The target was probable prefoldin subunit 6: MEELQKKMQSEVDAYKQLQRDYHKALISRQQLDGQLNENSTVKEELSLLKPGNEVFKLIGPVLIKQDLEEARQNVNKRIEFITNELKRTETLIADLDSKQEKHRETLDKLQQMFQQAHQKSALKA

The starting design was a 64-residue minibinder: EVEITAYDLPFPGDPDDEDYPLFIVRGTVPDEDELRRLLRQAYAEYLEAKAEGEDPKSLRLRLR

Structure prediction before any mutation:
């Protein structure tokens, strides 16, 4: 009984931590999706620019004209990084989902064992 | 006559990466001083829009 209660509490704590990690990963995915969309829009806009169009970057109070080809390369590098981070985040979400399911199954078994033990005690009373 | 578009590129990656926002200037720019004034105005409007909780989408500002 005491050992079963300790195991149940340990599993509940682990499950709660996995839920927190899962929600954190979902938030991270949402942020990365937004960043990918923004960088993809800029990539498209840069590809449509004509020779007379200019690009500026703000660094502190200073506006610095950017070389168009360097700006294109920078955005491509950013997109590649974000895409790789999204792949890592999707893998993490899938792993956490699997782990949550395993802990849920363990908790269901432990709860069933606990209820059976209580049921036997109540019948003796 | 001049269109300035500001792009919010929040990048959590390489710390050596370039600062944002990025401004794309289209149209006829009269001179460097006027361009600088217009870009400062665009930056102020960008900051105001961002402070109002805009999603990470491109902000398109048209200045005269």

The site on the target combined a strand (E54 to I59), whose F56 and L58 formed a hydrophobic patch with L63, and helical surfaces carrying E38, V42, E45, R78 and F81. All structures and binding effects described here, however plausible, were computed rather than measured. Each mutant was made from the best binder so far, called the reference, and compared with it.

E18K/D19L replaced two acidic loop residues that grazed target K57. Predicted binding was essentially unchanged, and the starting design remained the reference. Neither new residue kept a steady contact, suggesting that these positions contributed little at this stage.

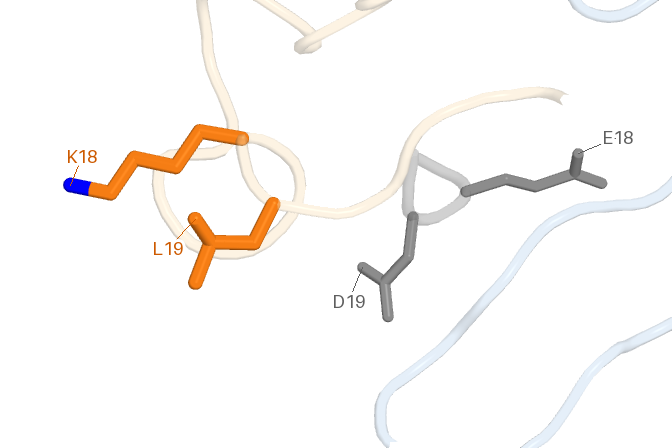
E18K/D19L, with the old binder laid onto the new pose, old side chains in gray and new in orange; target residues, blue elsewhere, are too distant to appear. Only one of the repeated predictions is pictured each time, with dashes for its possible hydrogen bonds; the text counts only contacts that most of the models share.

I24Y/R26N altered an isoleucine resting on target L49 and an arginine paired with target E45. The mutant ranked far worse and could not be placed reliably on the target. Asparagine cannot form the salt bridge, and tyrosine may have been too bulky.

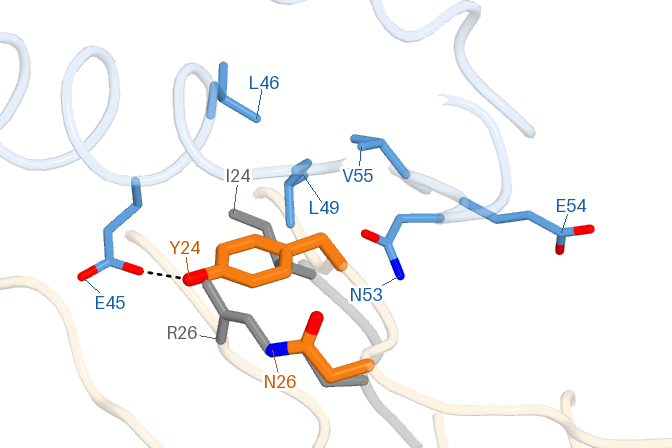
I24Y/R26N beside target E45, L46, L49 and V55.

P21G/K57R changed a strand proline that brushed target F56, K57 and L58, and a lysine near target E38. Predicted binding improved, making this the reference. G21 formed a backbone hydrogen bond with target L58, and binder F23 gained packing on that leucine, while R57 remained peripheral. Proline lacks an amide hydrogen, so its removal plausibly extended the pairing between strands, although neither change was tested alone.

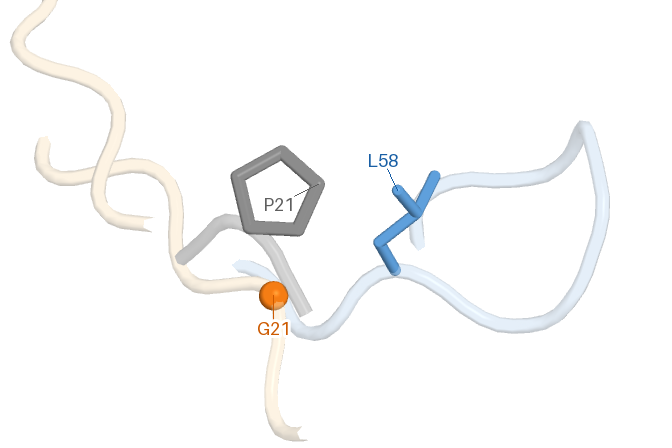
P21G beside target L58.

In I24L/T28E/Y43R/S58R, the isoleucine had touched target L49 and V55, and the tyrosine target L58 and P61; the other two had no steady partner. The combination was expected to enhance affinity and was carried forward. L24 now also reached target E45 and L46. R43 lay against target L58 and L63 and hydrogen-bonded to the P61 backbone, while R58 formed a salt bridge with target E38 and a hydrogen bond with T41. E28 made no lasting contact. Closer packing and the new polar links could each have helped.

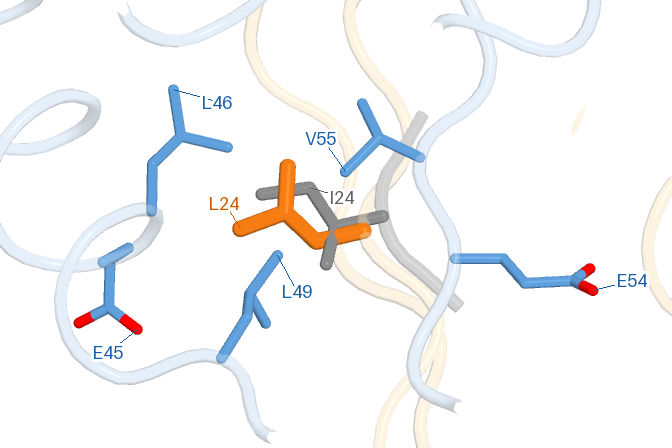
I24L among target E45, L46, L49 and V55.

G13P/L47R changed a glycine skimming target F81 and a leucine skimming target L58 and G60. Predicted binding was much weaker. P13 packed against target F81, but binder F11, D14 and D17 each lost a contact, and R47 found no firm partner. The rigid proline may have distorted the loop.

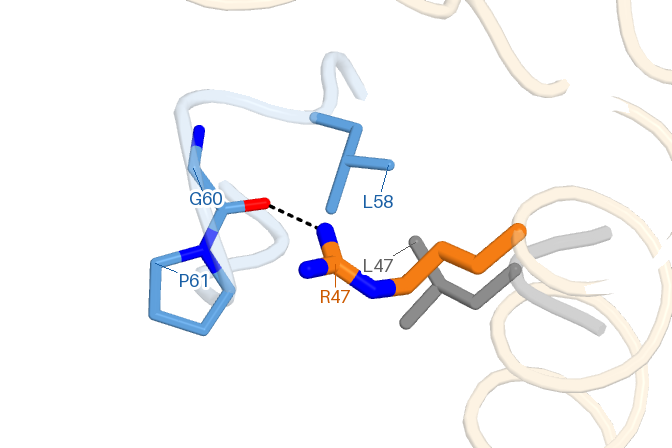
L47R near target L58, G60 and P61.

Y7A/D14V/Y20W/R26P replaced residues that met, respectively, target V42, F81, K57 and R78, and E45 and L49. It ranked far worse, and no dependable complex emerged. Lost tyrosine packing and the lost salt bridge to target E45 were plausible causes, but the four effects could not be separated.

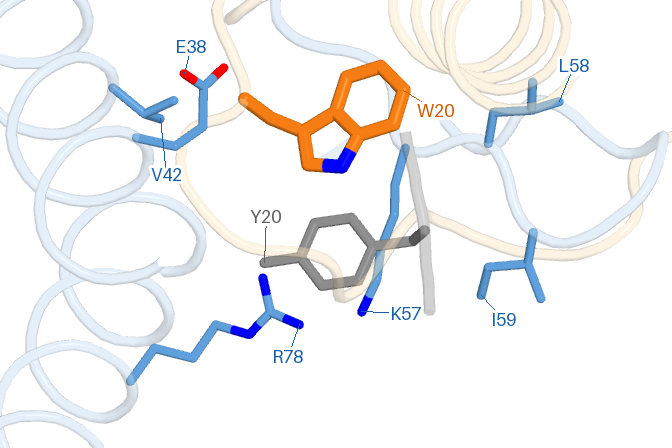
Y20W, laid onto the earlier design's pose, near target K57, I59 and R78.

In P12G/D17E/R26H/D33A, the proline had nestled against target R78, F81 and I82, D17 and R26 had paired with target R78 and E45, and D33 had no steady contact. Predicted binding was reduced. G12 only grazed target Q35, and both salt bridges disappeared, although H26 still touched target L49. A more flexible loop and poorer charge pairing probably shared the cost.

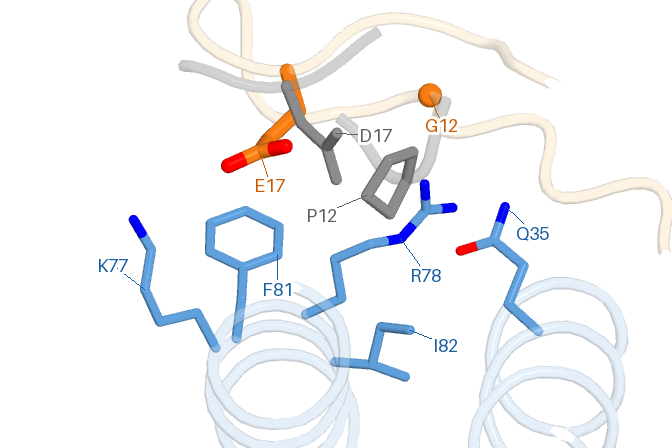
P12G/D17E with target Q35, R78, F81 and I82.

Y7H/L9F altered the first strand, where Y7 rested on target V42 and the L9 backbone hydrogen-bonded to target R78. The pair was predicted to be very harmful. Both contacts survived, and F9 added packing on target N39, V42, V75 and R78, yet binder P10, F11 and P12 each lost an interaction. The larger side chain may have displaced the adjoining loop.

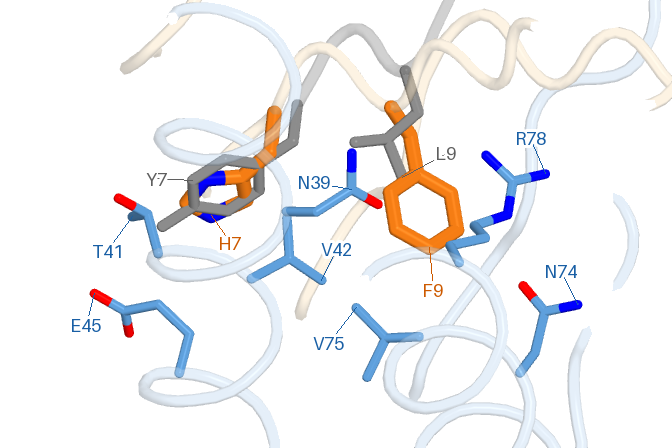
Y7H/L9F with target N39, V42, V75 and R78.

L9A/D17E changed two partners of target R78, one bonded through its backbone and one through its charge. Predicted binding fell sharply. E17 formed salt bridges with target K57 and R78, but A9 lost the backbone bond, and several loop contacts vanished. Leucine's size may have suited position 9, although both replacements had come with another change.

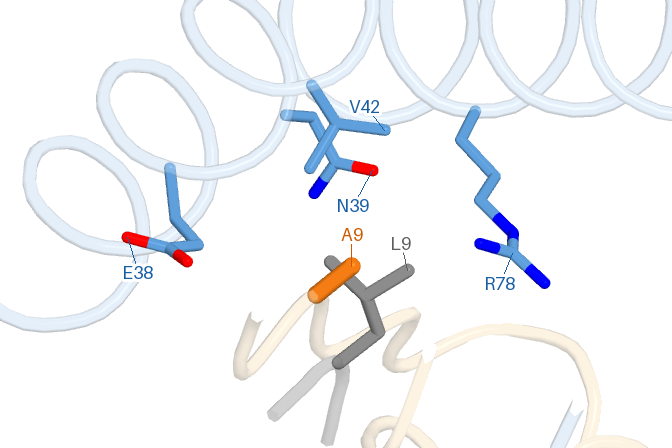
L9A near target E38, N39, V42 and R78.

Y20D/G21F/V25R/Y46W involved tyrosines lying on target K57 and R78 (Y20) and L58 (Y46), and residues whose backbones paired with target L58 (G21) and E54 (V25). The mutant ranked far worse, with its placement uncertain. Larger side chains may have obstructed the strand pairing.

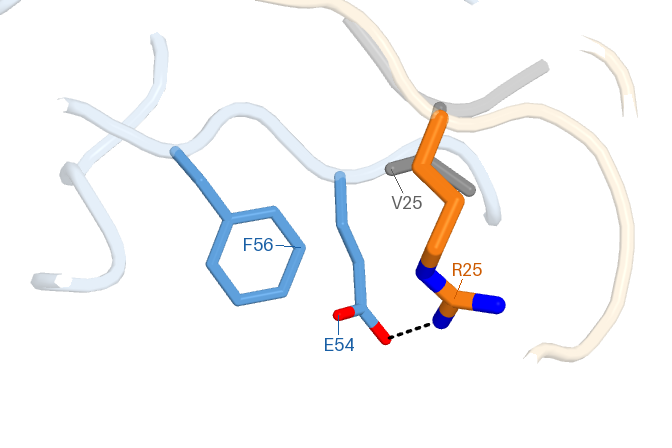
V25R beside target E54 and F56.

E18D/R26K retained the charges of residues paired with target K57 and E45; the E18 backbone also bonded to target R78. The changes were expected to reduce affinity. K26 preserved the arginine's contacts, whereas D18 lost both partners. The shorter acid probably lacked reach at a position that had become engaged since the first mutant.

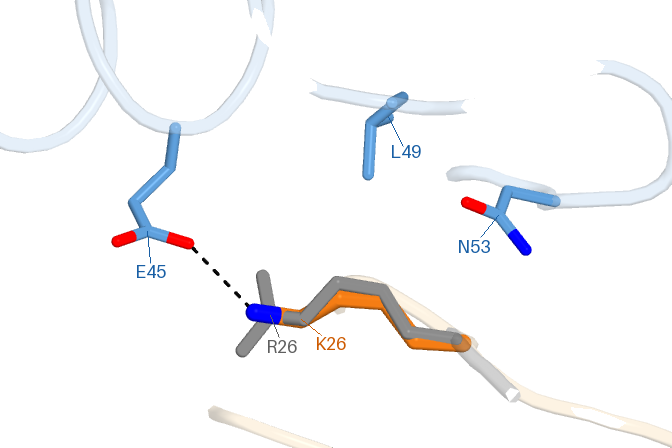
R26K with target E45, L49 and N53.

P10F/R43Y replaced a proline whose backbone bonded to target R78 and an arginine spanning target L58, P61 and L63. Predicted binding was greatly reduced. F10 merely brushed target Q35, while Y43 kept target L58 and bonded to the G60 backbone. Since earlier references had accommodated tyrosine, a reshaped loop seemed the likelier cause, though the reversion may have contributed.

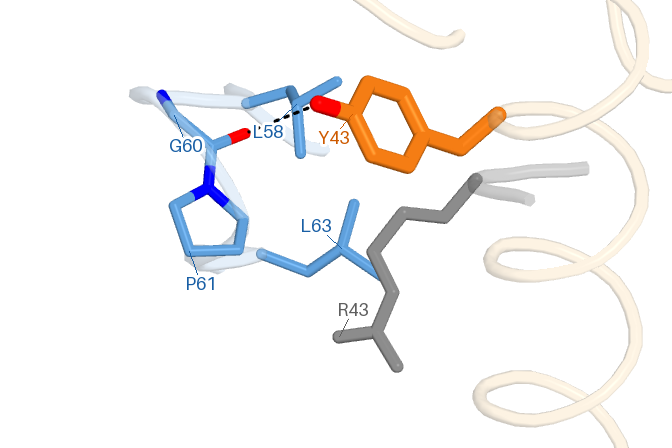
R43Y with target L58, G60, P61 and L63.

L9E/L39Y exchanged leucines that contacted target R78 and F56, respectively. It ranked far worse and yielded no trustworthy binding arrangement. Glutamate may have been unwelcome near acidic E38 and nonpolar V42 of the target, and tyrosine may have crowded target F56.

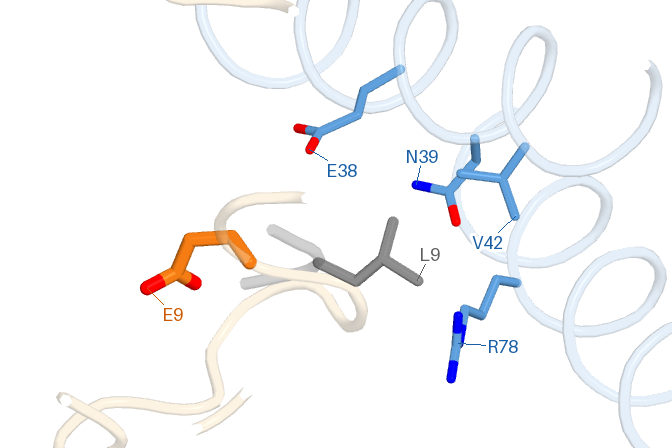
L9E near target E38, V42 and R78.

D14N/L22Y changed residues lying against target F81 and V55, respectively. Predicted binding was weaker. N14 disengaged, Y22 lay on target K57 and V75 instead, and binder P12 and D17 lost packing on target R78. Either change could have shifted the loop.

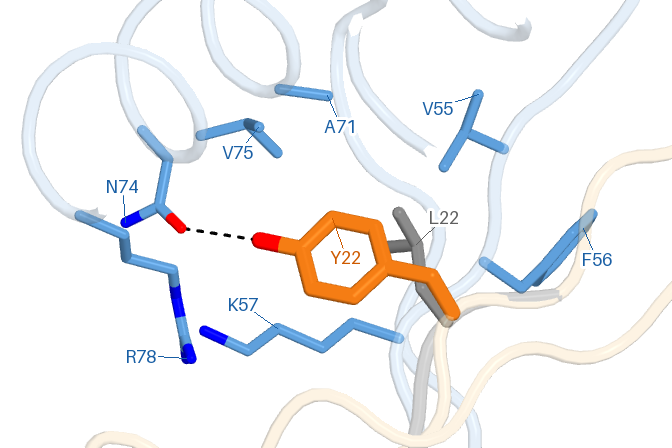
L22Y with target V55, K57 and V75.

F11W/G27D altered a residue whose backbone bonded to target Q35 and a glycine just touching target N53. The pair was predicted to be helpful and became the reference. Both positions kept the same contacts, but new hydrogen bonds ran from the binder's P10 backbone to target Q35 and from its V25 and R26 backbones to target N53. R26 lost its packing on target L49. The benefit may have been indirect, since the changed residues' own contacts did not explain it.

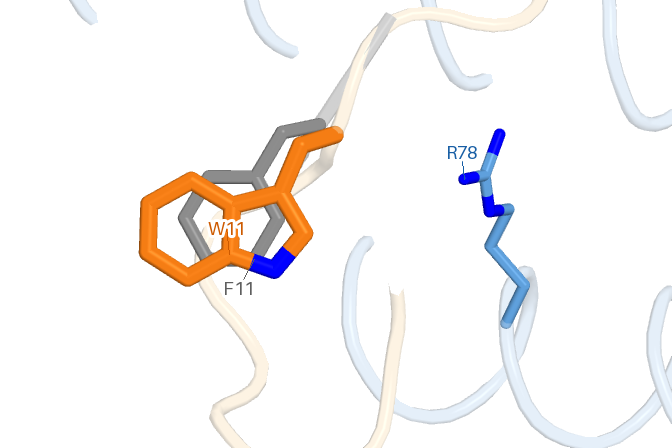
F11W near target R78.

Y7R/E28S replaced residues resting on target V42 and G52, respectively. The mutant was expected to reduce affinity greatly. R7 kept target V42 and even added a salt bridge to target E45, but S28 only grazed target N53, and binder P10, E18 and L24 each lost a contact. As with histidine, touching the same valine apparently did not make arginine a substitute for tyrosine, though neither change was isolated.

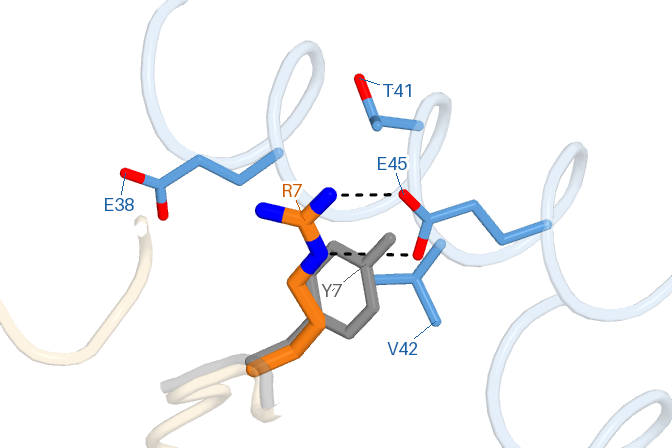
Y7R with target E38, V42 and E45.

Y20Q/R57Y changed the tyrosine lying across target K57 and R78 and an arginine at the fringe of target E38. It ranked worse. Q20 gained a backbone bond with target L58 and Y57 packed against target E38, but binder P10 and W11 lost their bonds to target Q35. The original ring may have helped position target R78 against the loop.

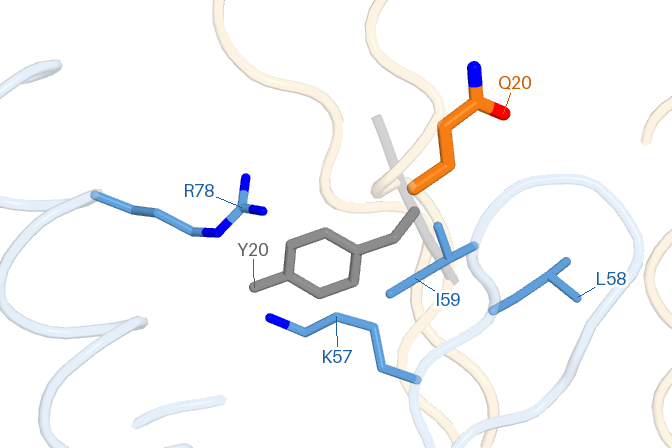
Y20Q with target K57, L58 and R78.

E18Y/F23W/R26A/R58E replaced the salt-bridge partners of target K57, E45 and E38, along with the phenylalanine covering target F56, L58 and L63. Predicted binding was far weaker, and the binder had no convincing position. Removing those charge pairs, with possible repulsion between binder E58 and target E38, offered a likely explanation; tryptophan's share was unclear.

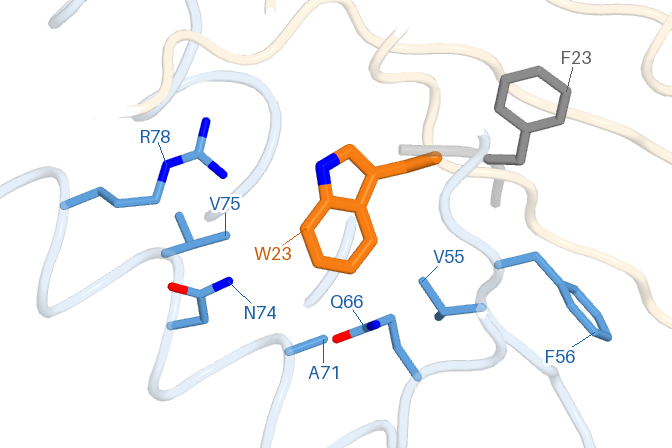
F23W near target V55, F56 and V75.

Y20I/L22W altered the tyrosine on target K57 and R78 and a leucine on target L46 and V55. The pair was predicted to be harmful. I20 scarcely reached target L58, while W22 met target K57, A71, N74 and V75, and the loop's bonds to target Q35 were lost. Like tyrosine before it, tryptophan at 22 seemed too large for the leucine's place.

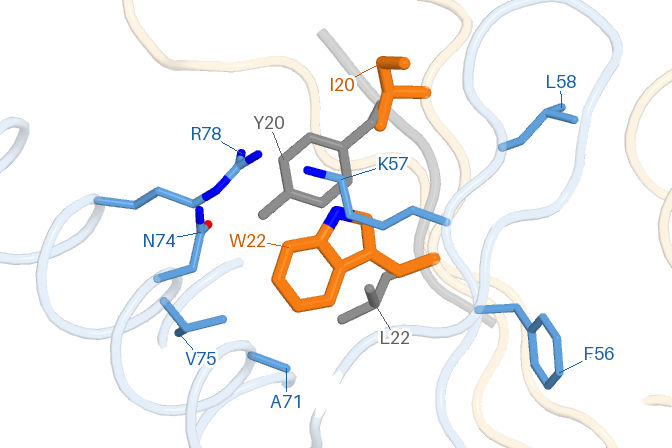
Y20I/L22W with target K57, L58, A71, N74 and V75.

The best design carried F11W/P21G/I24L/G27D/T28E/Y43R/K57R/S58R, ranked far better than the start and had a confidently predicted interface: EVEITAYDLPWPGDPDDEDYGLFLVRDEVPDEDELRRLLRQARAEYLEAKAEGEDPRRLRLRLR

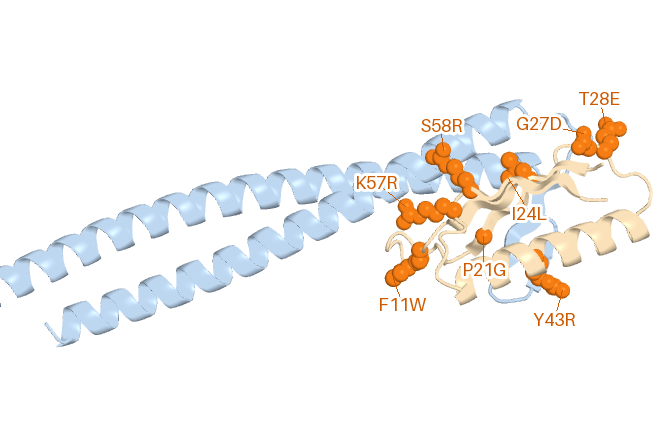
The final complex, with the target pale blue, the binder pale orange and side chains that differ from the start as orange spheres.

Overall, the predictions favored a binder whose positions 21, 23 and 25 paired backbone to backbone with target L58, F56 and E54, with glycine rather than proline at 21. Beside this strand they favored leucines at 22 and 24 against target L46 and V55, and F23, L39 and the long R43 side chain over the hydrophobic patch. Tyrosines at 7 and 20 covered target V42 and the K57 and R78 side chains. Charges were complementary: acids at 17 and 18 faced target R78 and K57, and arginines at 26 and 58 faced target E45 and E38. Binder L9 and the loop containing P10, W11 and P12 held target Q35, R78 and F81.

Because changes always came in groups, individual preferences remained inferences. The predictions nevertheless argued against bulky replacements along the paired strand, removal of the salt bridges, and new local contacts gained at the expense of that loop.